The target was DUF192 domain-containing protein.

Target sequence: MHGTTGADHALLLLRYQALGWRVEQDGRRLEATGLRPTEDGELPTVFVRPDATVSMNLFLWPGDEIAFDVDAREIHDQATFDTVCRFVVETGRALAADVDLCPEGTTSPFLRYTARTDSVALSP

Starting binder sequence: MSERVIRVFLVVKGELSEEELDELAEYYFEIMRDSLERFAEEVGDPNFVERFRRYLKAAFKGLFERRQ

A model of the two together, with the target as the first chain:
Amino acid sequence: MHGTTGADHALLLLRYQALGWRVEQDGRRLEATGLRPTEDGELPTVFVRPDATVSMNLFLWPGDEIAFDVDAREIHDQATFDTVCRFVVETGRALAADVDLCPEGTTSPFLRYTARTDSVALSP
Amino acid sequence: MSERVIRVFLVVKGELSEEELDELAEYYFEIMRDSLERFAEEVGDPNFVERFRRYLKAAFKGLFERRQ
């Protein structure tokens, strides 16, 4: 149940499923708030699909280090971009944490959710 | 002040040429243009939209260079 999942992982999975978003682990639907066991030393492959147009890859590192990615080419229009923004906001709400949407390889976000104010802004 | 920042990375999967990545950055910029223009007006920053465009193109160029 919680052998490989930290408290933050459980909060995320619970939130995404409560929102009705599809969660997958290692190619199969995950309906629990805990990840299925993997072989020793292997990281699970976890995806979240807030809708049918976009898929977020979740990197659930040991010790509750968390990161995500999304393929830019899946963002075809404003509605899909809004879905990515909602993912950012809901992730931040679930963890009471700031969330930055960054181009790969940078730490300079073009969109930030700020937990203290429960707000989102575009930047630079 | 926030004690924790979580990052969502916008990636481009697959092998694309530098030109293809530049075109993708431009395409993506156009999807966001209206939102960027509204934000620029709200904050009174007339250079914001072009600054964002340059930022996005530079980021995708960096992705190409790191893949070489």
């Amino acid at each position: 149940m919680h052998g490989t999942t930290g408290a933050d992982h459980a909060l995320l999975l619970l939130r995404y499923q409560a929102l009705g978003w599809r969660v997958e682990q290692d190619g199969r639907r995950l309906e629990a708030t805990g990840l299925r066991p993997t072989e020793d030393g292997e990281l699970p492959t976890v995806f979240v699909r807030p809708d049918a147009t976009v898929s977020m890859n979740l990197f659930l590192w040991p010790g509750d280090e968390i990161a995500f990615d999304v393929d830019a080419r899946e963002i075809h229009d404003q509605a899909t971009f809004d879905t990515v923004c909602r993912f950012v906001v809901e992730t931040g709400r679930a963890l009471a944490a700031d969330v930055d949407l960054c181009p790969e390889g940078t730490t300079s976000p073009f969109l930030r959710y700020t937990a203290r104010t429960d707000s989102v802004a575009l930047s630079p | 002040m926030s004690e924790r920042v979580i990052r969502v990375f916008l990636v481009v999967k697959g092998e694309l040429s530098e030109e293809e990545l530049d075109e993708l950055a431009e395409y993506y910029f156009e999807i966001m243009r209206d939102s960027l223009e509204r934000f620029a007006e709200e904050v009174g920053d007339p250079n914001f939209v072009e600054r964002f465009r340059r930022y996005l193109k530079a980021a995708f160029k960096g992705l190409f260079e790191r893949r070489q």

All structures and outcomes here were computed from predictions of the binding interface, and none was measured.

## Mutant 1: R7Y and L63I

In the binder's strand, R7 lay against target C102 and T107, while L63 in its second helix touched target E104. With both swaps, predicted affinity was higher, and this mutant became the template for further changes. Y7 kept the old contacts and added target D100, I63 still met E104, and binder R51 gained a hydrogen bond to the backbone of target P124. The flat ring may have covered the target's strand better, though neither swap was tested alone.

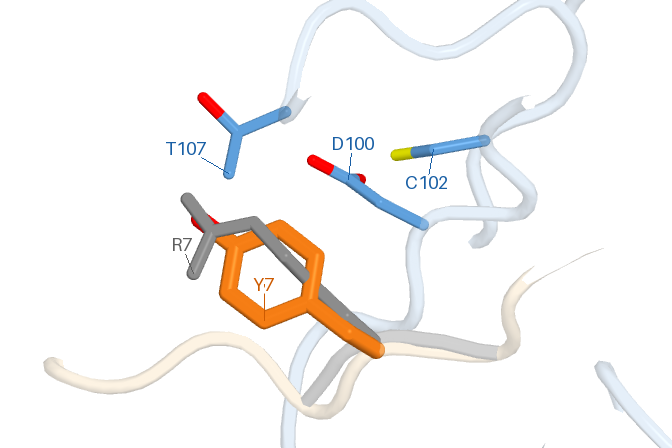
R7Y beside target D100, C102 and T107, with the old side chain in gray, the new one in orange and target residues in blue. In every panel, a dashed line is a polar contact in that particular model; the text counts only contacts that most of the models share.

## Mutant 2: L10H and V11K

Binder L10 rested on target A72 and F110, and V11 on target D69 and E104; both also made backbone hydrogen bonds to the target. By the model, the mutant was far less likely to bind. No reliable pose emerged, perhaps because polar side chains were costly to bury where the strands paired.

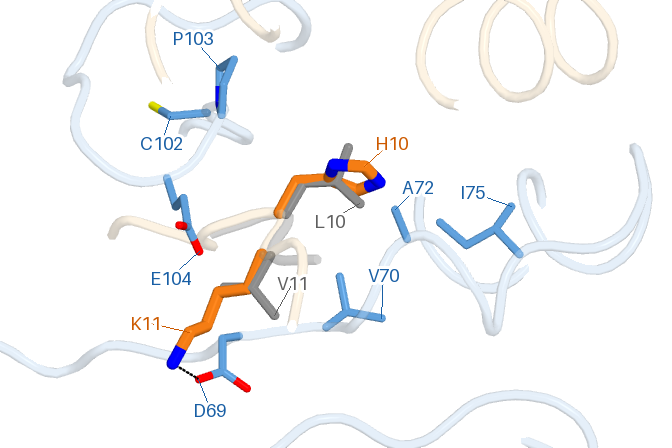
L10H and V11K among target D69, A72, C102 and E104.

## Mutant 3: M32Q

M32, in the binder's first helix, packed against target F81. This swap alone left predicted affinity far lower, and the binder could not be placed with confidence. Glutamine is close to methionine in size but ends in a polar amide, so this aromatic patch probably needed a nonpolar partner.

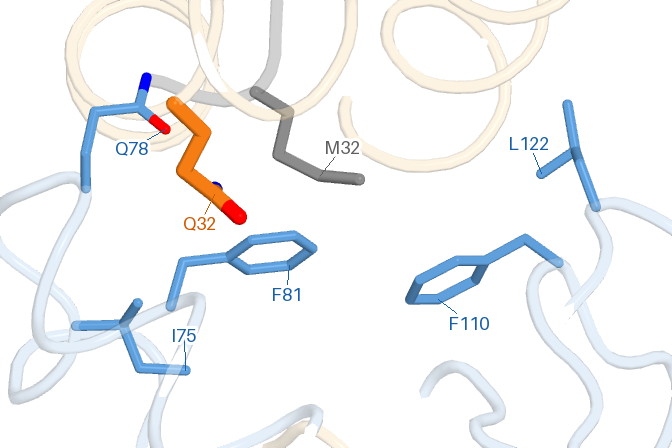
M32Q near target I75, F81 and F110.

## Mutant 4: V11A and V12S

The template's V11 touched target D69 and E104, and V12, just past the strand, made a backbone hydrogen bond to E104. Replacing both made binding much less likely in the model, with no dependable pose. Valine favors an extended backbone, so the smaller residues may have loosened the strand's end as well as removing packing surface.

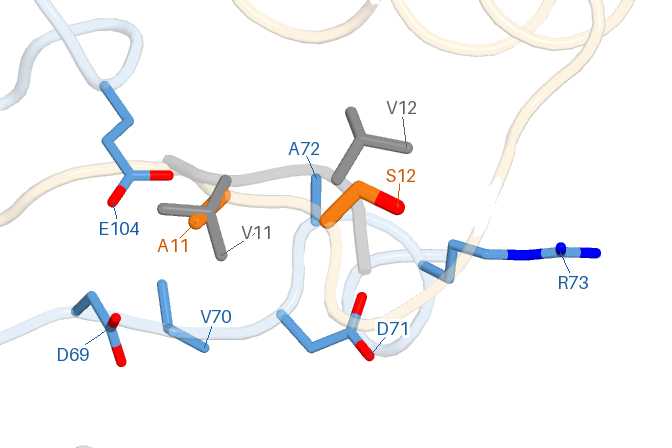
V11A and V12S with target D69, R73 and E104.

## Mutant 5: S2E and V8N

Binder S2 had no steady partner, whereas V8 sat against target F68 and L101, its backbone bonded to D100 and C102. Predicted affinity fell sharply, and the arrangement of the complex became uncertain. V8N was the likelier cause, since it put an amide among hydrophobic side chains, but the pair did not isolate it.

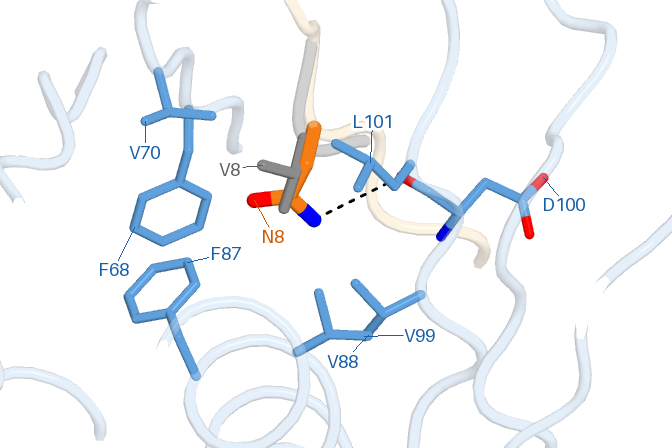
V8N among target F68, F87 and L101.

## Mutant 6: L36F and I63E

On the binder's helices, L36 only grazed target L122, and I63 leaned on target E104. The model rated this mutant far less likely to bind and gave it no trustworthy pose. E63 may have been repelled by the like-charged E104, or the bulkier F36 may have crowded its surroundings.

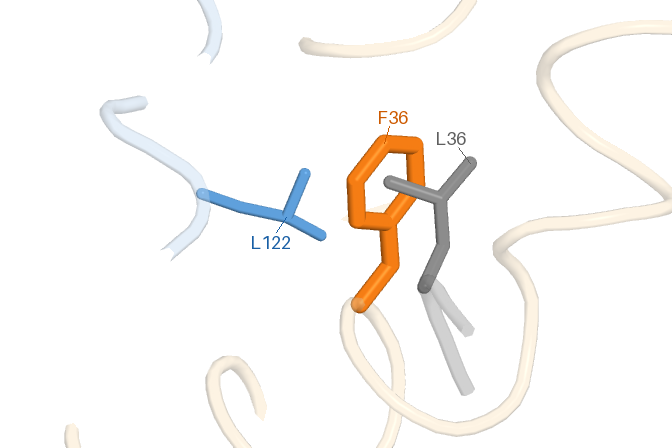
L36F next to target L122.

## Mutant 7: Y7N and I31N

Binder Y7 covered target D100, C102 and T107, while I31 in the first helix met target I75, H76 and D77. Together the swaps gave much lower predicted affinity. There was no convincing complex to inspect, but a short, polar asparagine plausibly supplied too little packing surface at one site or both.

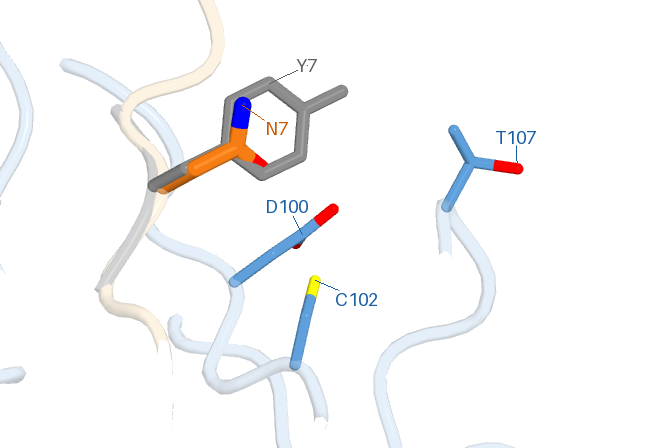
Y7N with target D100, C102 and T107.

## Mutant 8: K13Y and F60V

K13, in the binder's loop, touched target D71 and made backbone hydrogen bonds to D71 and R73; binder F60 just brushed target A72. Binding became far less likely, by the model, and no pose was secure. The contacts did not reveal why, although shrinking F60 might have disturbed the binder's own core.

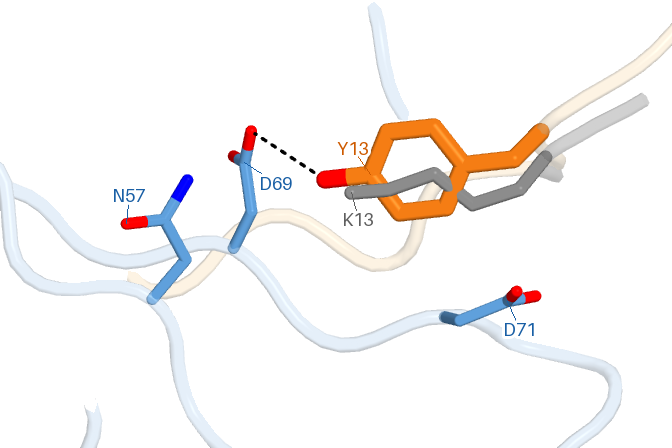
K13Y near target N57, D69 and D71.

## Mutant 9: G14E

Lacking a side chain, G14 in the binder's loop scarcely reached target R73. Predicted affinity was far higher with glutamate, and the swap was carried into the template. E14 formed a salt bridge with R73, while binder K13 gained one with target D69 and lost its backbone bond to R73. Pairing opposite charges along this loop probably accounted for the gain.

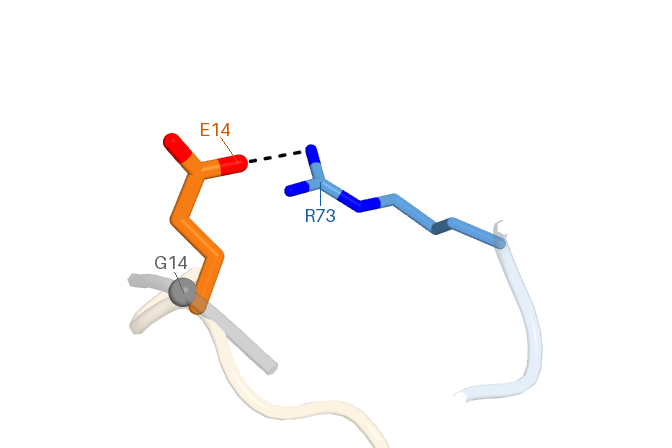
G14E beside target R73.

## Mutant 10: I6R and E14I

I6, in the binder's strand, nestled against target F68, L95 and V99, and E14 held the salt bridge to target R73. The resulting design was much less likely to bind, according to the model, and its placement was unreliable. Introducing a charge into a hydrophobic patch and removing the partner of R73 could each have contributed.

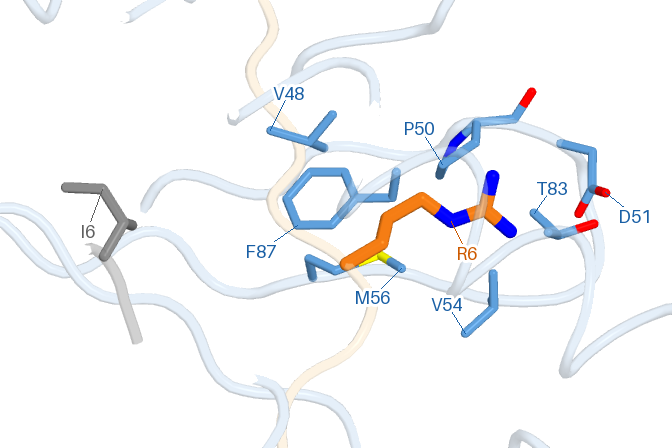
I6R, with the mutant laid onto the template's pose, shown with target V48, V54, M56 and F87.

## Mutant 11: Y28L and L56M

Y28 in the binder's first helix touched target I75, while L56 in the second had no consistent target contact. Predicted affinity rose greatly, and both swaps joined the template. L28 still met I75, M56 reached target F110, and binder F60 settled against target A72. Flexible methionine and the smaller leucine may have let the helices fit this hydrophobic surface more closely, though their contributions were not separated.

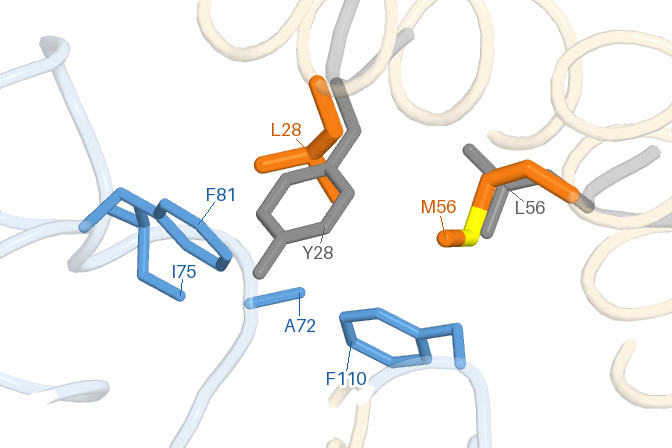
Y28L and L56M with target A72, I75, F81 and F110.

## Mutant 12: L24M and I63S

Binder L24 lay along target R73, and I63 along target E104. This pair left the design far less likely to bind in the model. M24 retained its contact, but S63 hardly reached E104, and binder Y27, F39 and F48 lost packing against target H76, A121 and S123, respectively. Binder R4 gained a hydrogen bond to the backbone of target D64. Losing nonpolar bulk at position 63 may have unsettled the helices.

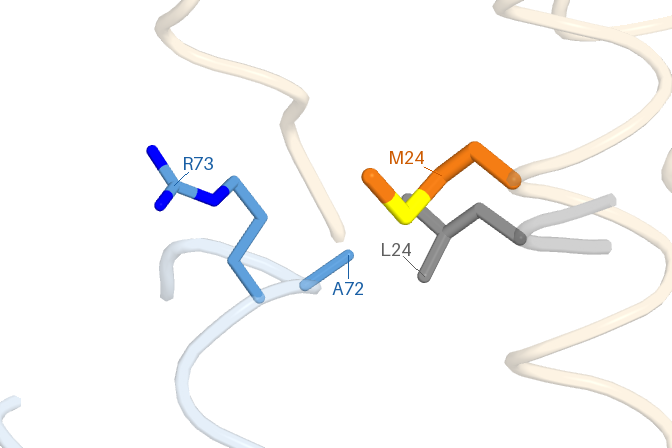
L24M near target A72 and R73.

## Mutant 13: E3M and I63N

The template's E3 made no lasting contact, and I63 rested against target E104. Predicted affinity dropped steeply. M3 found no partner, N63 only skimmed E104, and binder V12 lost its backbone bond to that residue; binder F39 and R51 also lost packing. Glutamate, serine and asparagine at position 63 had all accompanied large losses, suggesting a need for a hydrophobic side chain, although each came with another swap.

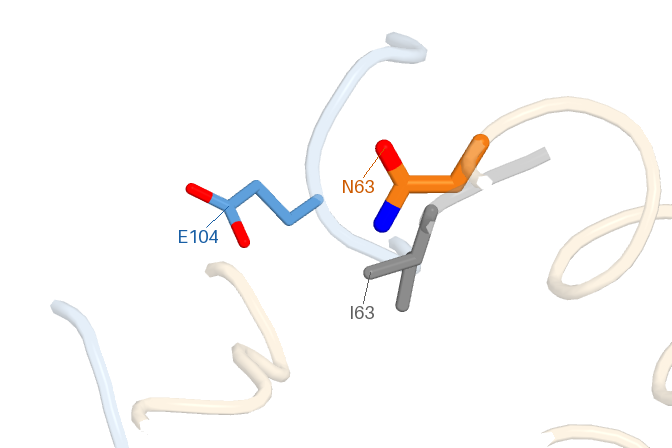
I63N beside target E104.

## Mutant 14: F9S

Binder F9 laid its ring on target C102 and paired its backbone with target F68 and V70. Predicted affinity was about the same, so the template kept F9. S9 preserved the backbone bonds but lost the C102 contact, and binder V8 lost touch with target F87. This position apparently contributed mainly through its backbone.

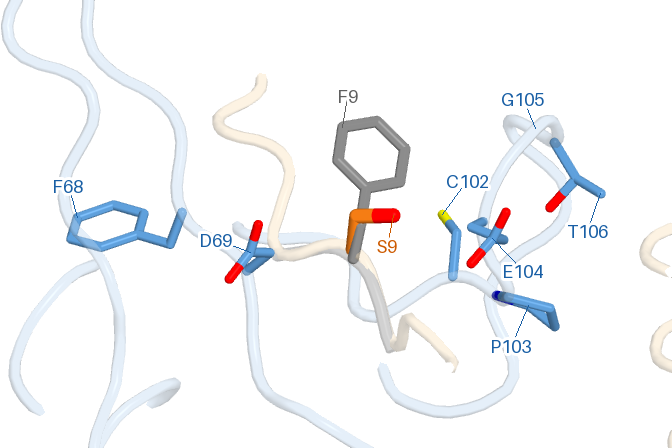
F9S with target F68, D69 and C102.

## Mutant 15: L36A and Y55F

Binder L36 lightly touched target L122; Y55 packed against target P103, F110 and P124 and hydrogen-bonded to the backbone of S108. The model found the mutant about as likely to bind, and neither swap was kept. A36 remained marginal, and binder V8 lost its contact with target F87. F55 gave up the hydrogen bond but kept the packing and extended it to target S108 and P109, suggesting that the hydroxyl was dispensable.

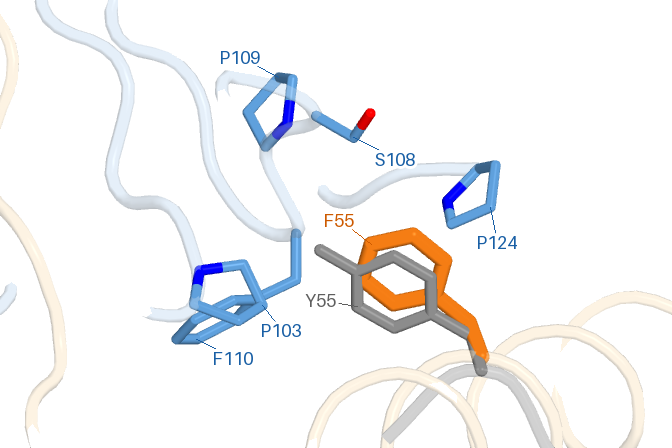
Y55F among target P103, S108, P109, F110 and P124.

## Mutant 16: Y55I

Here binder Y55, which spanned target P103, S108, F110 and P124, was changed alone. Far lower predicted affinity followed. I55 reached only P124, binder F48 lost target S123, and binder R51 lost its bond to the P124 backbone. Since phenylalanine had been tolerated, the site probably required the reach and flat face of a ring, beyond simple hydrophobicity.

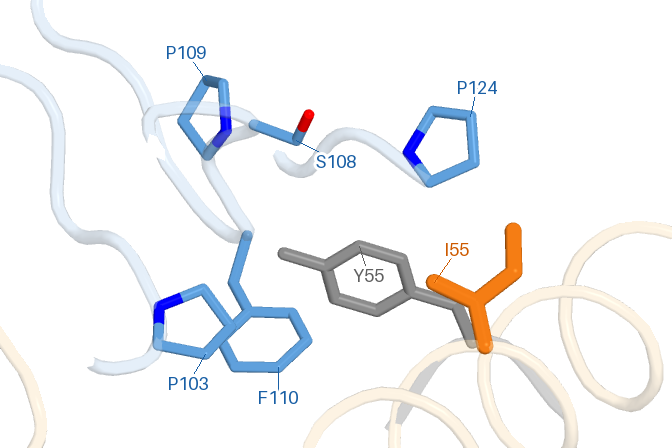
Y55I with target P103, S108, F110 and P124.

## Mutant 17: R4M and L16M

Binder R4 formed a salt bridge with target D8 and paired its backbone with D98, while L16 grazed target R73. Predicted affinity hardly moved, and the template stood. M4 lost those bonds and only brushed target I66, A97 and D98; M16 stayed peripheral. Nearby gains may have compensated, as binder I6 reached target T91 and A97, and Y7 paired its backbone with target I66.

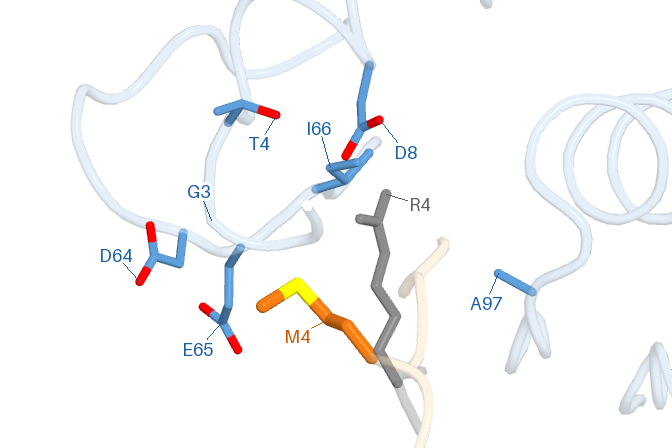
R4M near target D8, I66 and A97.

## Mutant 18: K13F

In the template, K13 made a salt bridge with target D69 and lay against D71. Modelled binding was essentially unchanged, and lysine stayed. F13 kept the D71 contact without the bridge, and binder F60 lost contact with target A72. The charge therefore seemed optional, and tolerance of a ring here hinted that F60V had been the problem in mutant 8, albeit on a different template.

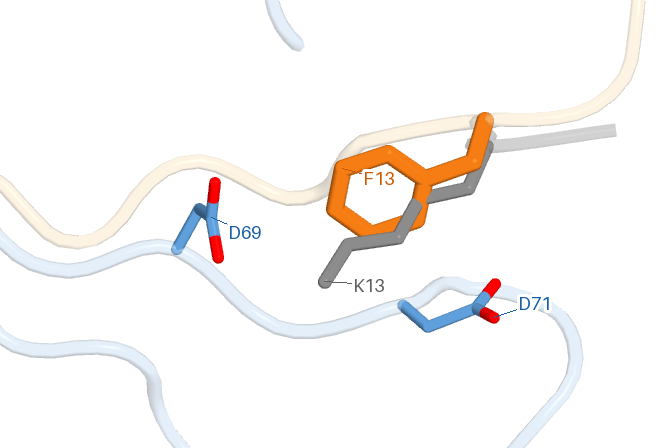
K13F beside target D69 and D71.

## Mutant 19: F9A and Y27S

Binder F9 touched target C102, while Y27 rested on target H76 and hydrogen-bonded to its backbone. Removing both rings left predicted affinity roughly level, and the template was retained. A9 kept only its backbone bonds, and S27 had no steady partner; binder V11 gained target D71 as V8 lost F87. Neither ring appeared essential, despite its visible contacts.

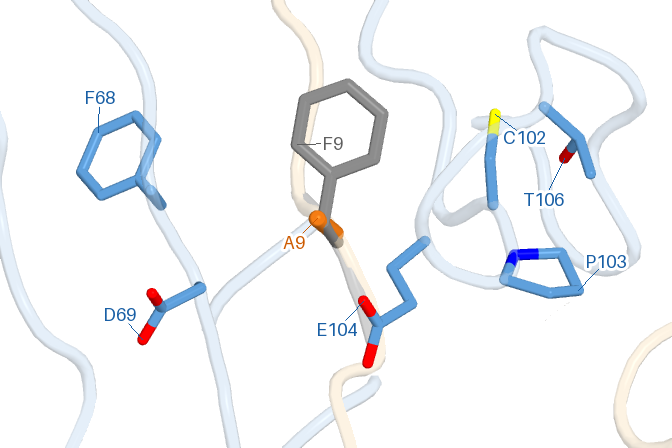
F9A with target F68, D69 and C102.

## The final design and what the predictions favored

The best design was mutant 11, carrying R7Y, G14E, Y28L, L56M and L63I. Its interface was confidently modelled, and its predicted affinity was far higher than that of the start.

Final binder sequence: MSERVIYVFLVVKEELSEEELDELAEYLFEIMRDSLERFAEEVGDPNFVERFRRYMKAAFKGIFERRQ

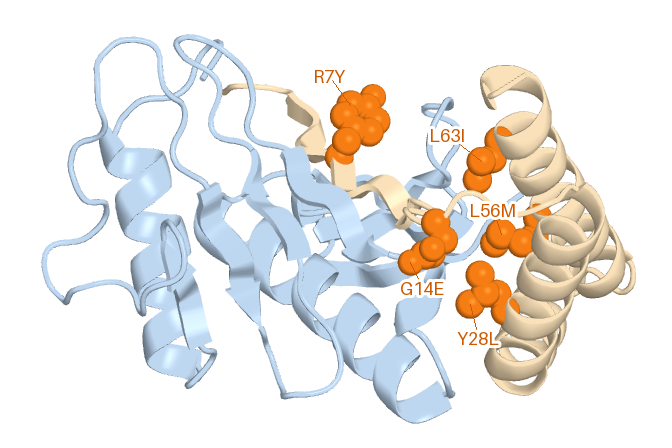
The whole final complex, with the target in pale blue, the binder in pale orange and side chains that differ from the start as orange spheres.

The predictions favored a binder strand whose backbone paired with target F68 to A72 on one side and D98 to E104 on the other. Its preferred side chains were hydrophobic I6, V8, L10 and V11, with a broad residue such as tyrosine at 7, although that evidence came from paired swaps. In the following loop, glutamate at 14 was favored near target R73, even though its salt bridge was not among the final model's contacts.

On the binder's helices, the clearest preferences were for nonpolar M32 against target F81 and F110, and for an aromatic ring at 55 among target P103, F110 and P124. Paired swaps also supported L28, M56 and I63, and more tentatively F60. Binder positions 4, 9, 13, 16 and 27 had room to vary, and 36 accepted alanine.

The predictions argued against putting polar or charged residues into the strand's hydrophobic contacts or at 31, 32 and 63, against shrinking V11 and V12 together, and against replacing the ring at 55 with a short, branched side chain.